# Fitting a Nanobody to an Acidic Surface of an SCP Domain

The site on this SCP domain-containing protein from Alphaproteobacteria poses a mixed chemical problem. It is built mostly from loops, where acidic side chains and exposed backbone lie beside aromatic and aliphatic groups. A binder has to cover the nonpolar parts while compensating the polar ones for the water it displaces.

Target sequence: MSRQWARRVLGVVLLASAPAIMGASDFTGRFEQRVLAAHNRERSALGIAPLRWDPALAASARLWAAHLSASGRFEHAPERADEPQGENLWAGTRGYYGLEAMVDGWVREKRYFRPGTFPHNSTTGRVEDVGHYTQLVWRETRRVGCALASGTREDVLVCRYSEAGNYIGERPF

Starting nanobody: QLQLVESGGGLVQAGGSMRLSCAASRNFSSLPVGWHRQAPGKQRELVAKISGRSTKYADSVKGRFTISRDNTKNTVYLQMNSLKVEDTAVYYCAAYHVRSLDYYWGQGTQVTVSS

Computed backbone of the complex, before any changes:
Amino acid sequence: MSRQWARRVLGVVLLASAPAIMGASDFTGRFEQRVLAAHNRERSALGIAPLRWDPALAASARLWAAHLSASGRFEHAPERADEPQGENLWAGTRGYYGLEAMVDGWVREKRYFRPGTFPHNSTTGRVEDVGHYTQLVWRETRRVGCALASGTREDVLVCRYSEAGNYIGERPF
Amino acid sequence: QLQLVESGGGLVQAGGSMRLSCAASRNFSSLPVGWHRQAPGKQRELVAKISGRSTKYADSVKGRFTISRDNTKNTVYLQMNSLKVEDTAVYYCAAYHVRSLDYYWGQGTQVTVSS
């Protein structure tokens, strides 16, 4: 299996944090709202329709995030026969990054992005340098669901998208 | 390793029909599959894609071409009707792992439409 093109960031500093006391439903709603808002801020700036949260995509993302956290592997989930789903992965030092910073790691690929037909959207000549961004802003993608898993050393964010993006011969937007 | 083999190309008169086949060496029923074509001096372009139950077509072929999948034969087809000279190209089958950005291509089959 070739190395996945997802972002992995290592940091050295452990942050001491005071526990925030919140109800379970408030915590879950805040996660969903923050991740969705980070996606839709970029889409709105481009004039692209906002994504809607999909609990089924989030549930599948949760299963994969738990797998990555438990196994220590950092790899995309296998494709399934029923409905294709896109996937963005992020990993970094546990507790060091907020949700917006994680999604921004994908949005920052914009600096290498050029308009055109996929996979010819990277000024670096490598589509993997923009592939998280192109999925995030894929016009035909309507739904997203994400999950965060915390391991011993790393936080892992998995986002699933439907319709899937990153098809050769199509424009992201 | 997934391998794709196209067949069914050849010479056909304008207005005629032809069916292309894309057979896979392994089960690819879970993967989106597309037909692309490259005419002389032109860039390769998407012609048709099948993804789950969804299909998509280039504007230039809508109403004339149909993509379909037979999972029992592990094969994807492109039915081409009302062929035009401008449909002359090498036709390539591709299967997509859109998550990992891994794409698998066949070697291509020539379609030549004579006037």
């Amino acid at each position: 299996m070739s190395r996945q093109w997802a972002r992995r960031v290592l940091g050295v500093v452990l942050l001491a944090s005071a526990p925030a006391i919140m109800g379970a439903s408030d915590f879950t709603g805040r996660f969903e709202q923050r991740v969705l808002a980070a996606h839709n801020r970029e889409r709105s700036a481009l004039g692209i329709a906002p994504l809607r949260w999909d609990p089924a995509l989030a549930a599948s993302a949760r299963l994969w995030a738990a797998h990555l956290s438990a196994s220590g592997r950092f790899e995309h989930a296998p494709e399934r026969a029923d409905e294709p789903q896109g996937e963005n992965l992020w990993a970094g030092t546990r507790g060091y990054y907020g949700l917006e910073a994680m999604v921004d790691g994908w949005v920052r690929e914009k600096r290498y992005f050029r308009p055109g037909t996929f996979p010819h959207n990277s000024t670096t000549g490598r589509v993997e340098d923009v592939g998280h961004y192109t999925q995030l802003v894929w016009r035909e993608t309507r739904r997203v669901g994400c999950a965060l898993a915390s391991g011993t050393r790393e936080d892992v964010l998995v986002c699933r998208y439907s319709e899937a993006g990153n098809y050769i011969g199509e424009r992201p937007f | 390793q997934l391998q794709l083999v196209e067949s069914g190309g050849g010479l056909v008169q304008a207005g005629g029909s032809m069916r292309l086949s894309c057979a896979a060496s392994r089960n690819f029923s879970s993967l989106p599959v597309g037909w692309h074509r490259q005419a002389p001096g032109k860039q390769r372009e998407l012609v048709a894609k099948i993804s789950g139950r969804s299909t998509k077509y280039a504007d230039s072929v809508k109403g004339r071409f149909t993509i379909s999948r037979d999972n029992t034969k592990n094969t994807v087809y492109l039915q081409m009707n009302s062929l035009k000279v401008e449909d002359t190209a090498v036709y390539y089958c591709a299967a997509y792992h859109v998550r990992s950005l891994d794409y698998y291509w066949g070697q291509g089959t020539q379609v030549t439409v004579s006037s």

Every complex described here is a computed model, and every binding outcome is a prediction drawn from such models. Residues are numbered sequentially along each chain, without an antibody numbering scheme. Each candidate is made from the best design so far and compared with it, and all changes are in the binder.

## 1. V98Y and L101P

In CDR3, V98 rests against target N166 and Y167, while L101 nestles among target W5, F118, V127, E128 and N166. Predicted binding is greatly reduced. No reliable pose emerges, so any explanation is tentative: proline may distort the loop, or tyrosine may be too large for the space.

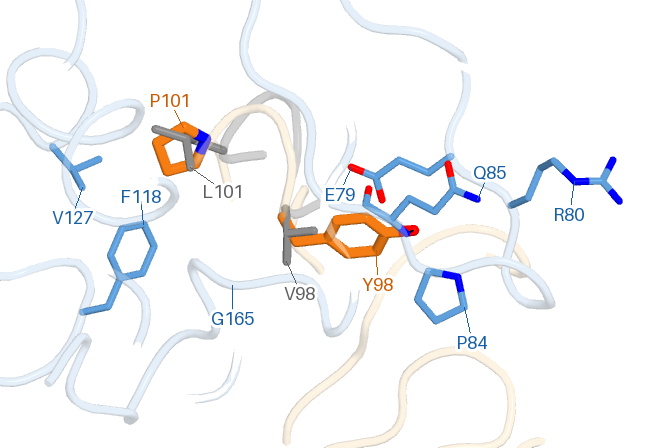
V98Y and L101P near target E79, P84, F118 and V127, with old side chains gray, new ones orange and target residues blue. Here and below, any dashes link polar atoms that lie close in one sampled model; only those that persist from model to model count as bonds in the text.

## 2. S100A and L101K

Binder S100 only grazes target W5 and H76, whereas L101 occupies the largely nonpolar patch around target F118. With both replaced, predicted binding is sharply reduced, and the binder cannot be placed with confidence. Burying a charged lysine is a plausible cost, although its effect cannot be separated from the alanine's.

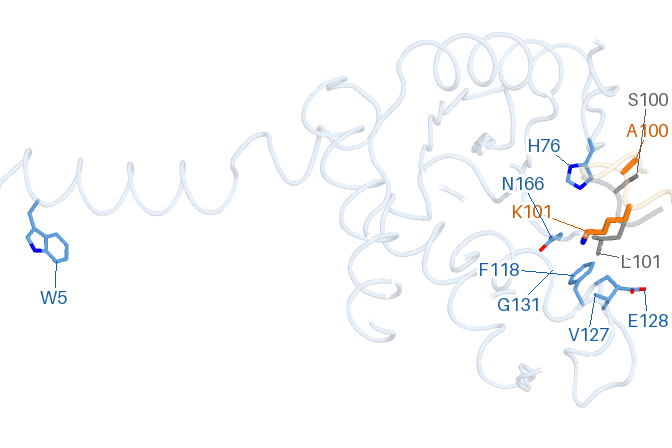
S100A and L101K beside target W5, H76, F118, V127 and E128.

## 3. S29G and Y103L

S29 in CDR1 brushes target A81. Y103 in CDR3 lies against target F118 and I168 and hydrogen-bonds to the backbone of N166. Here predicted binding is strongly reduced. Leucine keeps only the I168 contact, and binder H36 loses its own contact with that residue. The missing ring and hydroxyl probably matter, though glycine may also loosen CDR1.

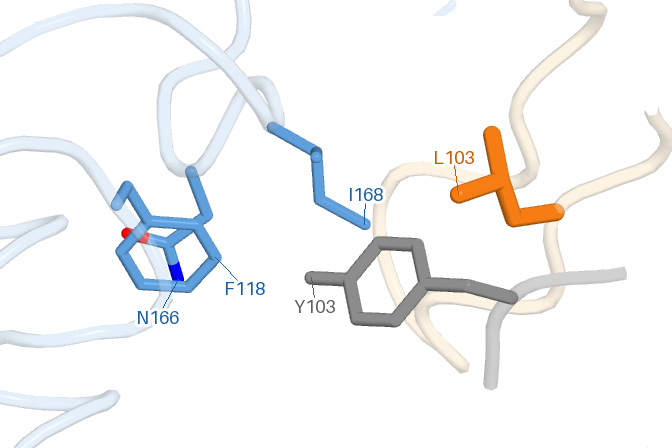
Y103L with target F118, N166 and I168.

## 4. L31Y and L101I

L31 in CDR1 leans on target E79, and L101 spans the patch from target W5 to N166. The pair leaves predicted binding much reduced. Y31 finds no stable partner, and I101 retains target W5, F118 and V127 but gives up E128 and N166. Either new side chain may be the wrong shape for its site.

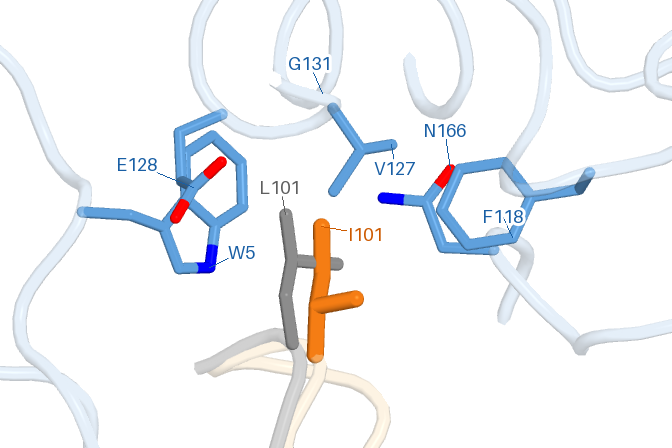
L101I among target W5, F118, V127, E128 and N166.

## 5. G52L

G52 in CDR2 makes only glancing contact with target P84. Predicted binding is reduced by the change. Leucine reaches target D82, but binder S51 loses its hydrogen bond to target Y167, and binder R99 its salt bridge to target E79. The added bulk seems to disturb more than it contributes.

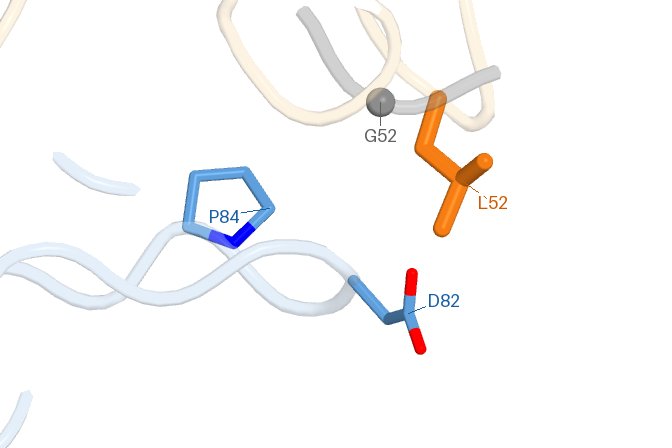
G52L next to target D82 and P84.

## 6. S51D

The neighboring S51 hydrogen-bonds to target Y167. With aspartate in its place, predicted binding is reduced. The hydrogen bond survives and contact with target P84 is added, but binder R99 loses its salt bridge to target E79. A negative charge is probably unwelcome so near an acidic loop.

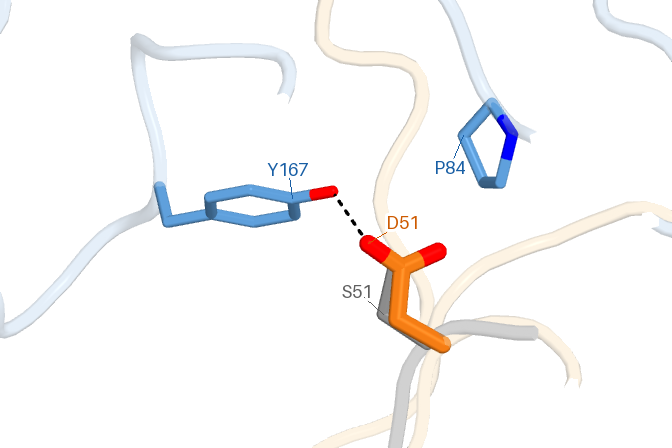
S51D with target P84 and Y167.

## 7. S51M and R99Y

S51 bonds to target Y167. R99 in CDR3 extends along target H76, G86, E87 and R160, pairs with E79, and hydrogen-bonds to the backbone of A77, P78 and Q85. Predicted binding is heavily reduced.

Methionine lies against target P84, A164 and Y167. Tyrosine fills much of the arginine's site but lacks the salt bridge and the bonds to A77 and P78. Losing the positive charge is a likely cause, though neither change is tested alone.

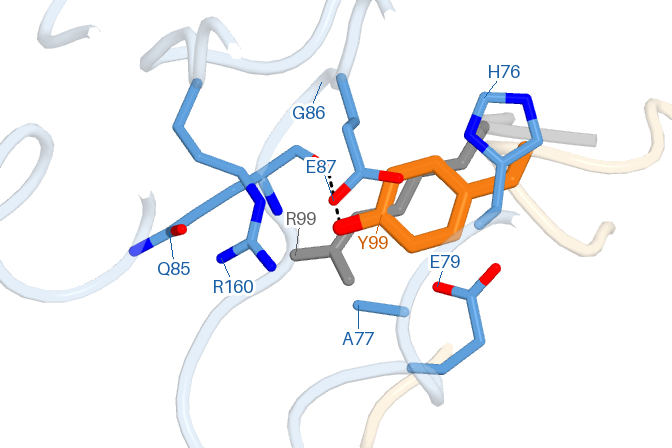
R99Y among target H76, A77, E79, Q85, E87 and R160.

## 8. S30F and D102E

S30 in CDR1 sits against target R80 and A81, and D102 in CDR3 scarcely reaches target S2. Predicted binding is improved, and both changes are carried forward. F30 now lies against target E79, while E102 has no lasting contact. The ring may help by covering the carbon chain of E79, but an indirect contribution from E102 remains possible.

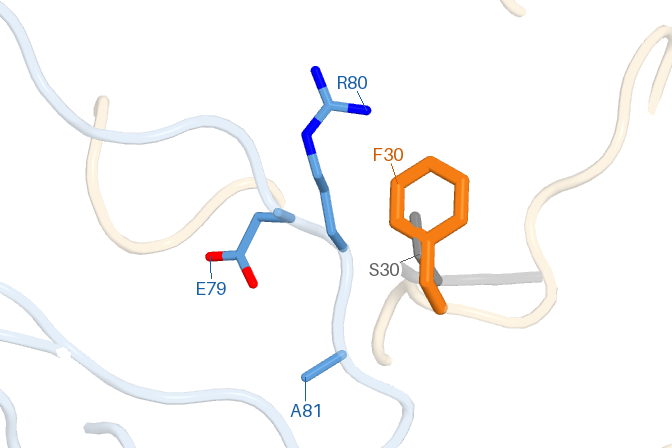
S30F beside target E79, R80 and A81.

## 9. K49L and Y103T

K49 in CDR2 rests on target Y167 and forms a salt bridge with E170. Binder Y103 engages target F118, I168 and the N166 backbone. For this candidate, predicted binding is greatly reduced. Leucine keeps the Y167 contact but cannot pair with E170, and threonine hardly reaches I168. Either loss could explain the result.

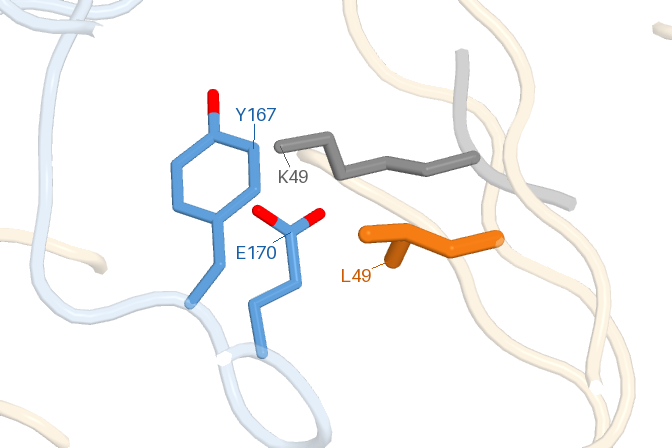
K49L with target Y167 and E170.

## 10. K49R

The same lysine, in contact with target Y167 and E170, is now changed alone. The result is improved predicted binding, and R49 joins the best design so far. Arginine keeps those partners and adds a salt bridge to target E163, which also gains a hydrogen bond from binder S54. Its longer reach and broad guanidinium group probably suit the spacing of these carboxylates.

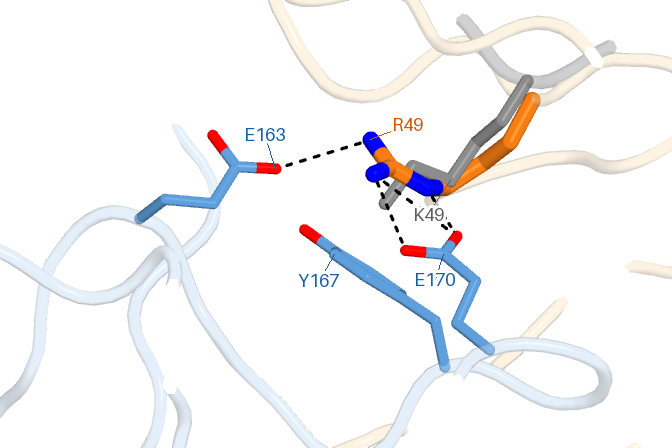
K49R among target E163, Y167 and E170.

## 11. F30N and R49K

In the current model, F30 covers target E79, R80 and A81, and R49 bridges target E163 and E170. Predicted binding is reduced. Asparagine stays against R80 and A81 and bonds to the E79 backbone, but the links to E163 disappear. Undoing the favorable K49R probably explains at least part of the decline, leaving the effect of F30N uncertain.

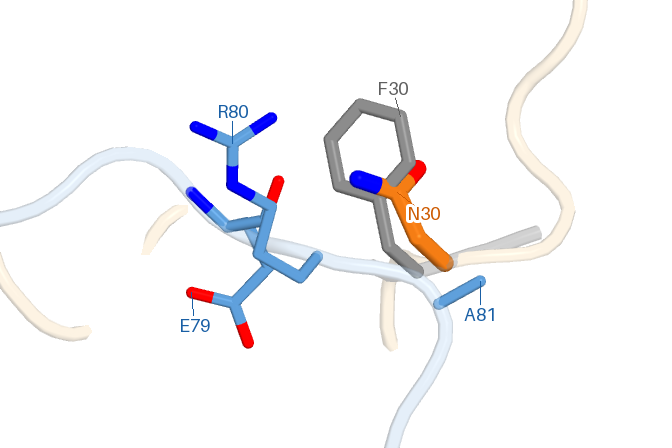
F30N beside target E79, R80 and A81.

## 12. L31Q and R49L

L31 touches target E79, while R49 lies on target Y167 and pairs with E163 and E170. Replacing both leaves predicted binding sharply reduced. The binder shifts its pose, with Q31 only skimming E79 and L49 only skimming target I168 and G169. The lost salt bridges may have helped hold its orientation, though L31Q could contribute.

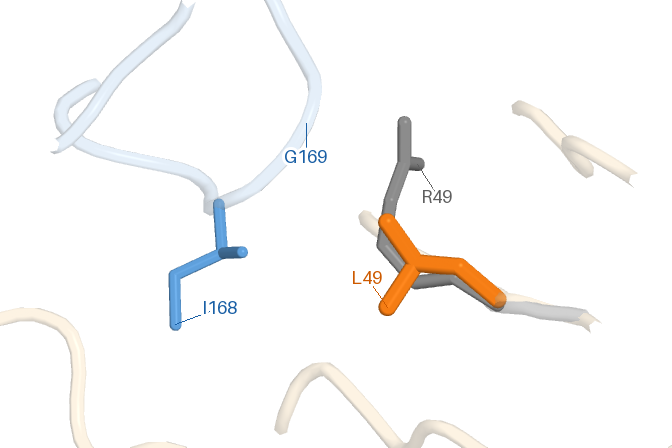
R49L near target I168 and G169, with the old binder laid onto the new pose.

## 13. K56D and Y103L

K56 in CDR2 forms a salt bridge with target E170, and Y103 holds target F118, N166 and I168. Predicted binding is reduced by a wide margin. D56 puts a negative charge near E170, L103 makes no stable contact, and binder R49 and S54 lose target E163. Repulsion and lost aromatic packing plausibly act together.

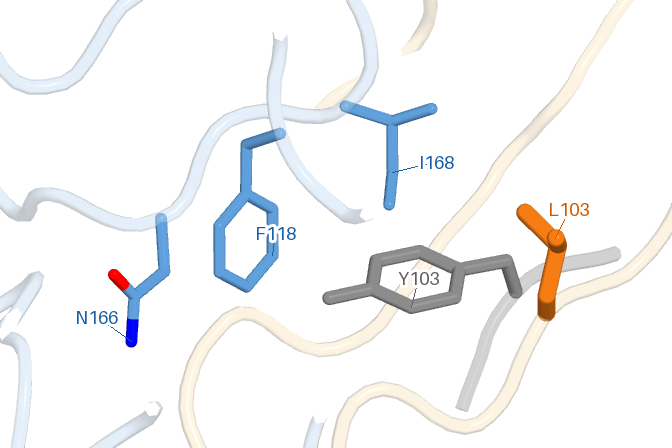
Y103L shown with target F118, N166 and I168.

## 14. R49I and K56Y

Binder R49 and K56 both pair with target E170, and R49 also reaches E163 and Y167. Without them, predicted binding is greatly reduced. The model settles on no dependable pose, so the new contacts are unknown. Removing both positive charges presumably leaves this acidic patch poorly matched.

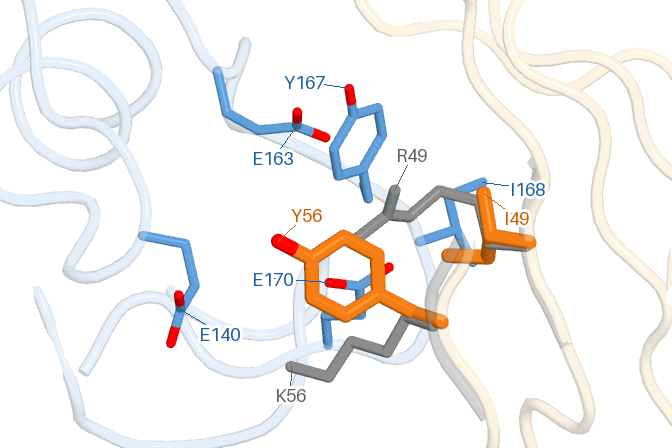
R49I and K56Y near target E140, E163, Y167 and E170, with the variant laid onto the earlier design's pose.

## 15. S51A and R99K

S51 touches and hydrogen-bonds to target Y167. R99 bonds to the target backbone at A77, P78 and Q85, but lies close to the positive target R160 and, in the current model, lacks its E79 salt bridge. Predicted binding is improved, and both changes are kept.

Alanine only brushes target E83, P84 and Y167. Lysine pairs with E79, keeps the Q85 bond, and uses its own backbone to bond to H76 and E79. It may place its charge more comfortably relative to R160, although the gain cannot be assigned to either change alone.

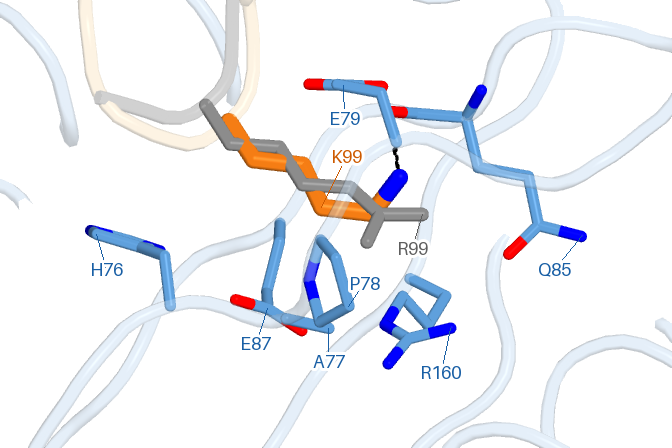
R99K among target H76, A77, P78, E79, Q85 and R160.

## The resulting design

Candidate 15 is the best overall. It carries S30F, K49R, S51A, R99K and D102E, its interface is modeled with confidence, and its predicted binding is greatly improved over the start.

Final sequence: QLQLVESGGGLVQAGGSMRLSCAASRNFSFLPVGWHRQAPGKQRELVARIAGRSTKYADSVKGRFTISRDNTKNTVYLQMNSLKVEDTAVYYCAAYHVKSLEYYWGQGTQVTVSS

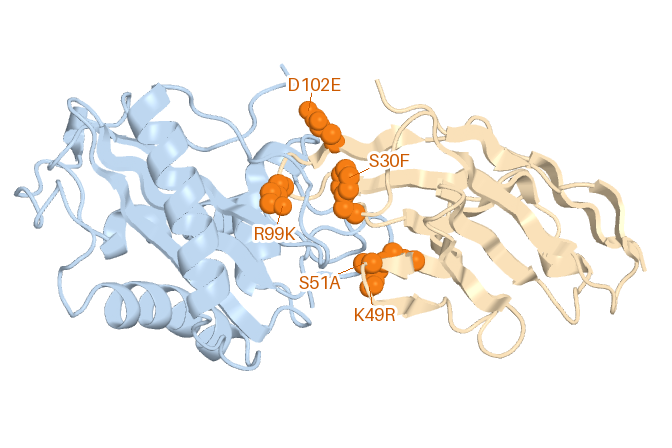
The whole final complex, with the target pale blue, the binder pale orange and the side chains that differ from the start as orange spheres.

## What this target wants from a binder

The predictions favor positive side chains facing the target's carboxylates. In the final model, binder R49 pairs with target E170, K56 with E140 and E170, R53 with E83, and K99 with E79. Arginine over lysine at 49 is the only gain traced to a single change, although its E163 bridge is absent from the final model. Lysine at 99 is favored together with alanine at 51.

Around these charges, the predictions favor close nonpolar packing. Binder L101 fits against target W5, F118 and V127, and Y103 covers F118 and I168 while bonding to the N166 backbone. Binder F30 and L31 lie against target E79, while P32, Y96 and V98 surround target Y167, and framework H36 and W105 meet target I168.

The models disfavor aspartate at 51 and a bulky leucine at 52. On the less direct evidence of paired changes, they also argue against removing the positive charge at 49, 56 or 99, shrinking Y103, or replacing L31 or L101, even when the substitute is as similar as isoleucine at 101.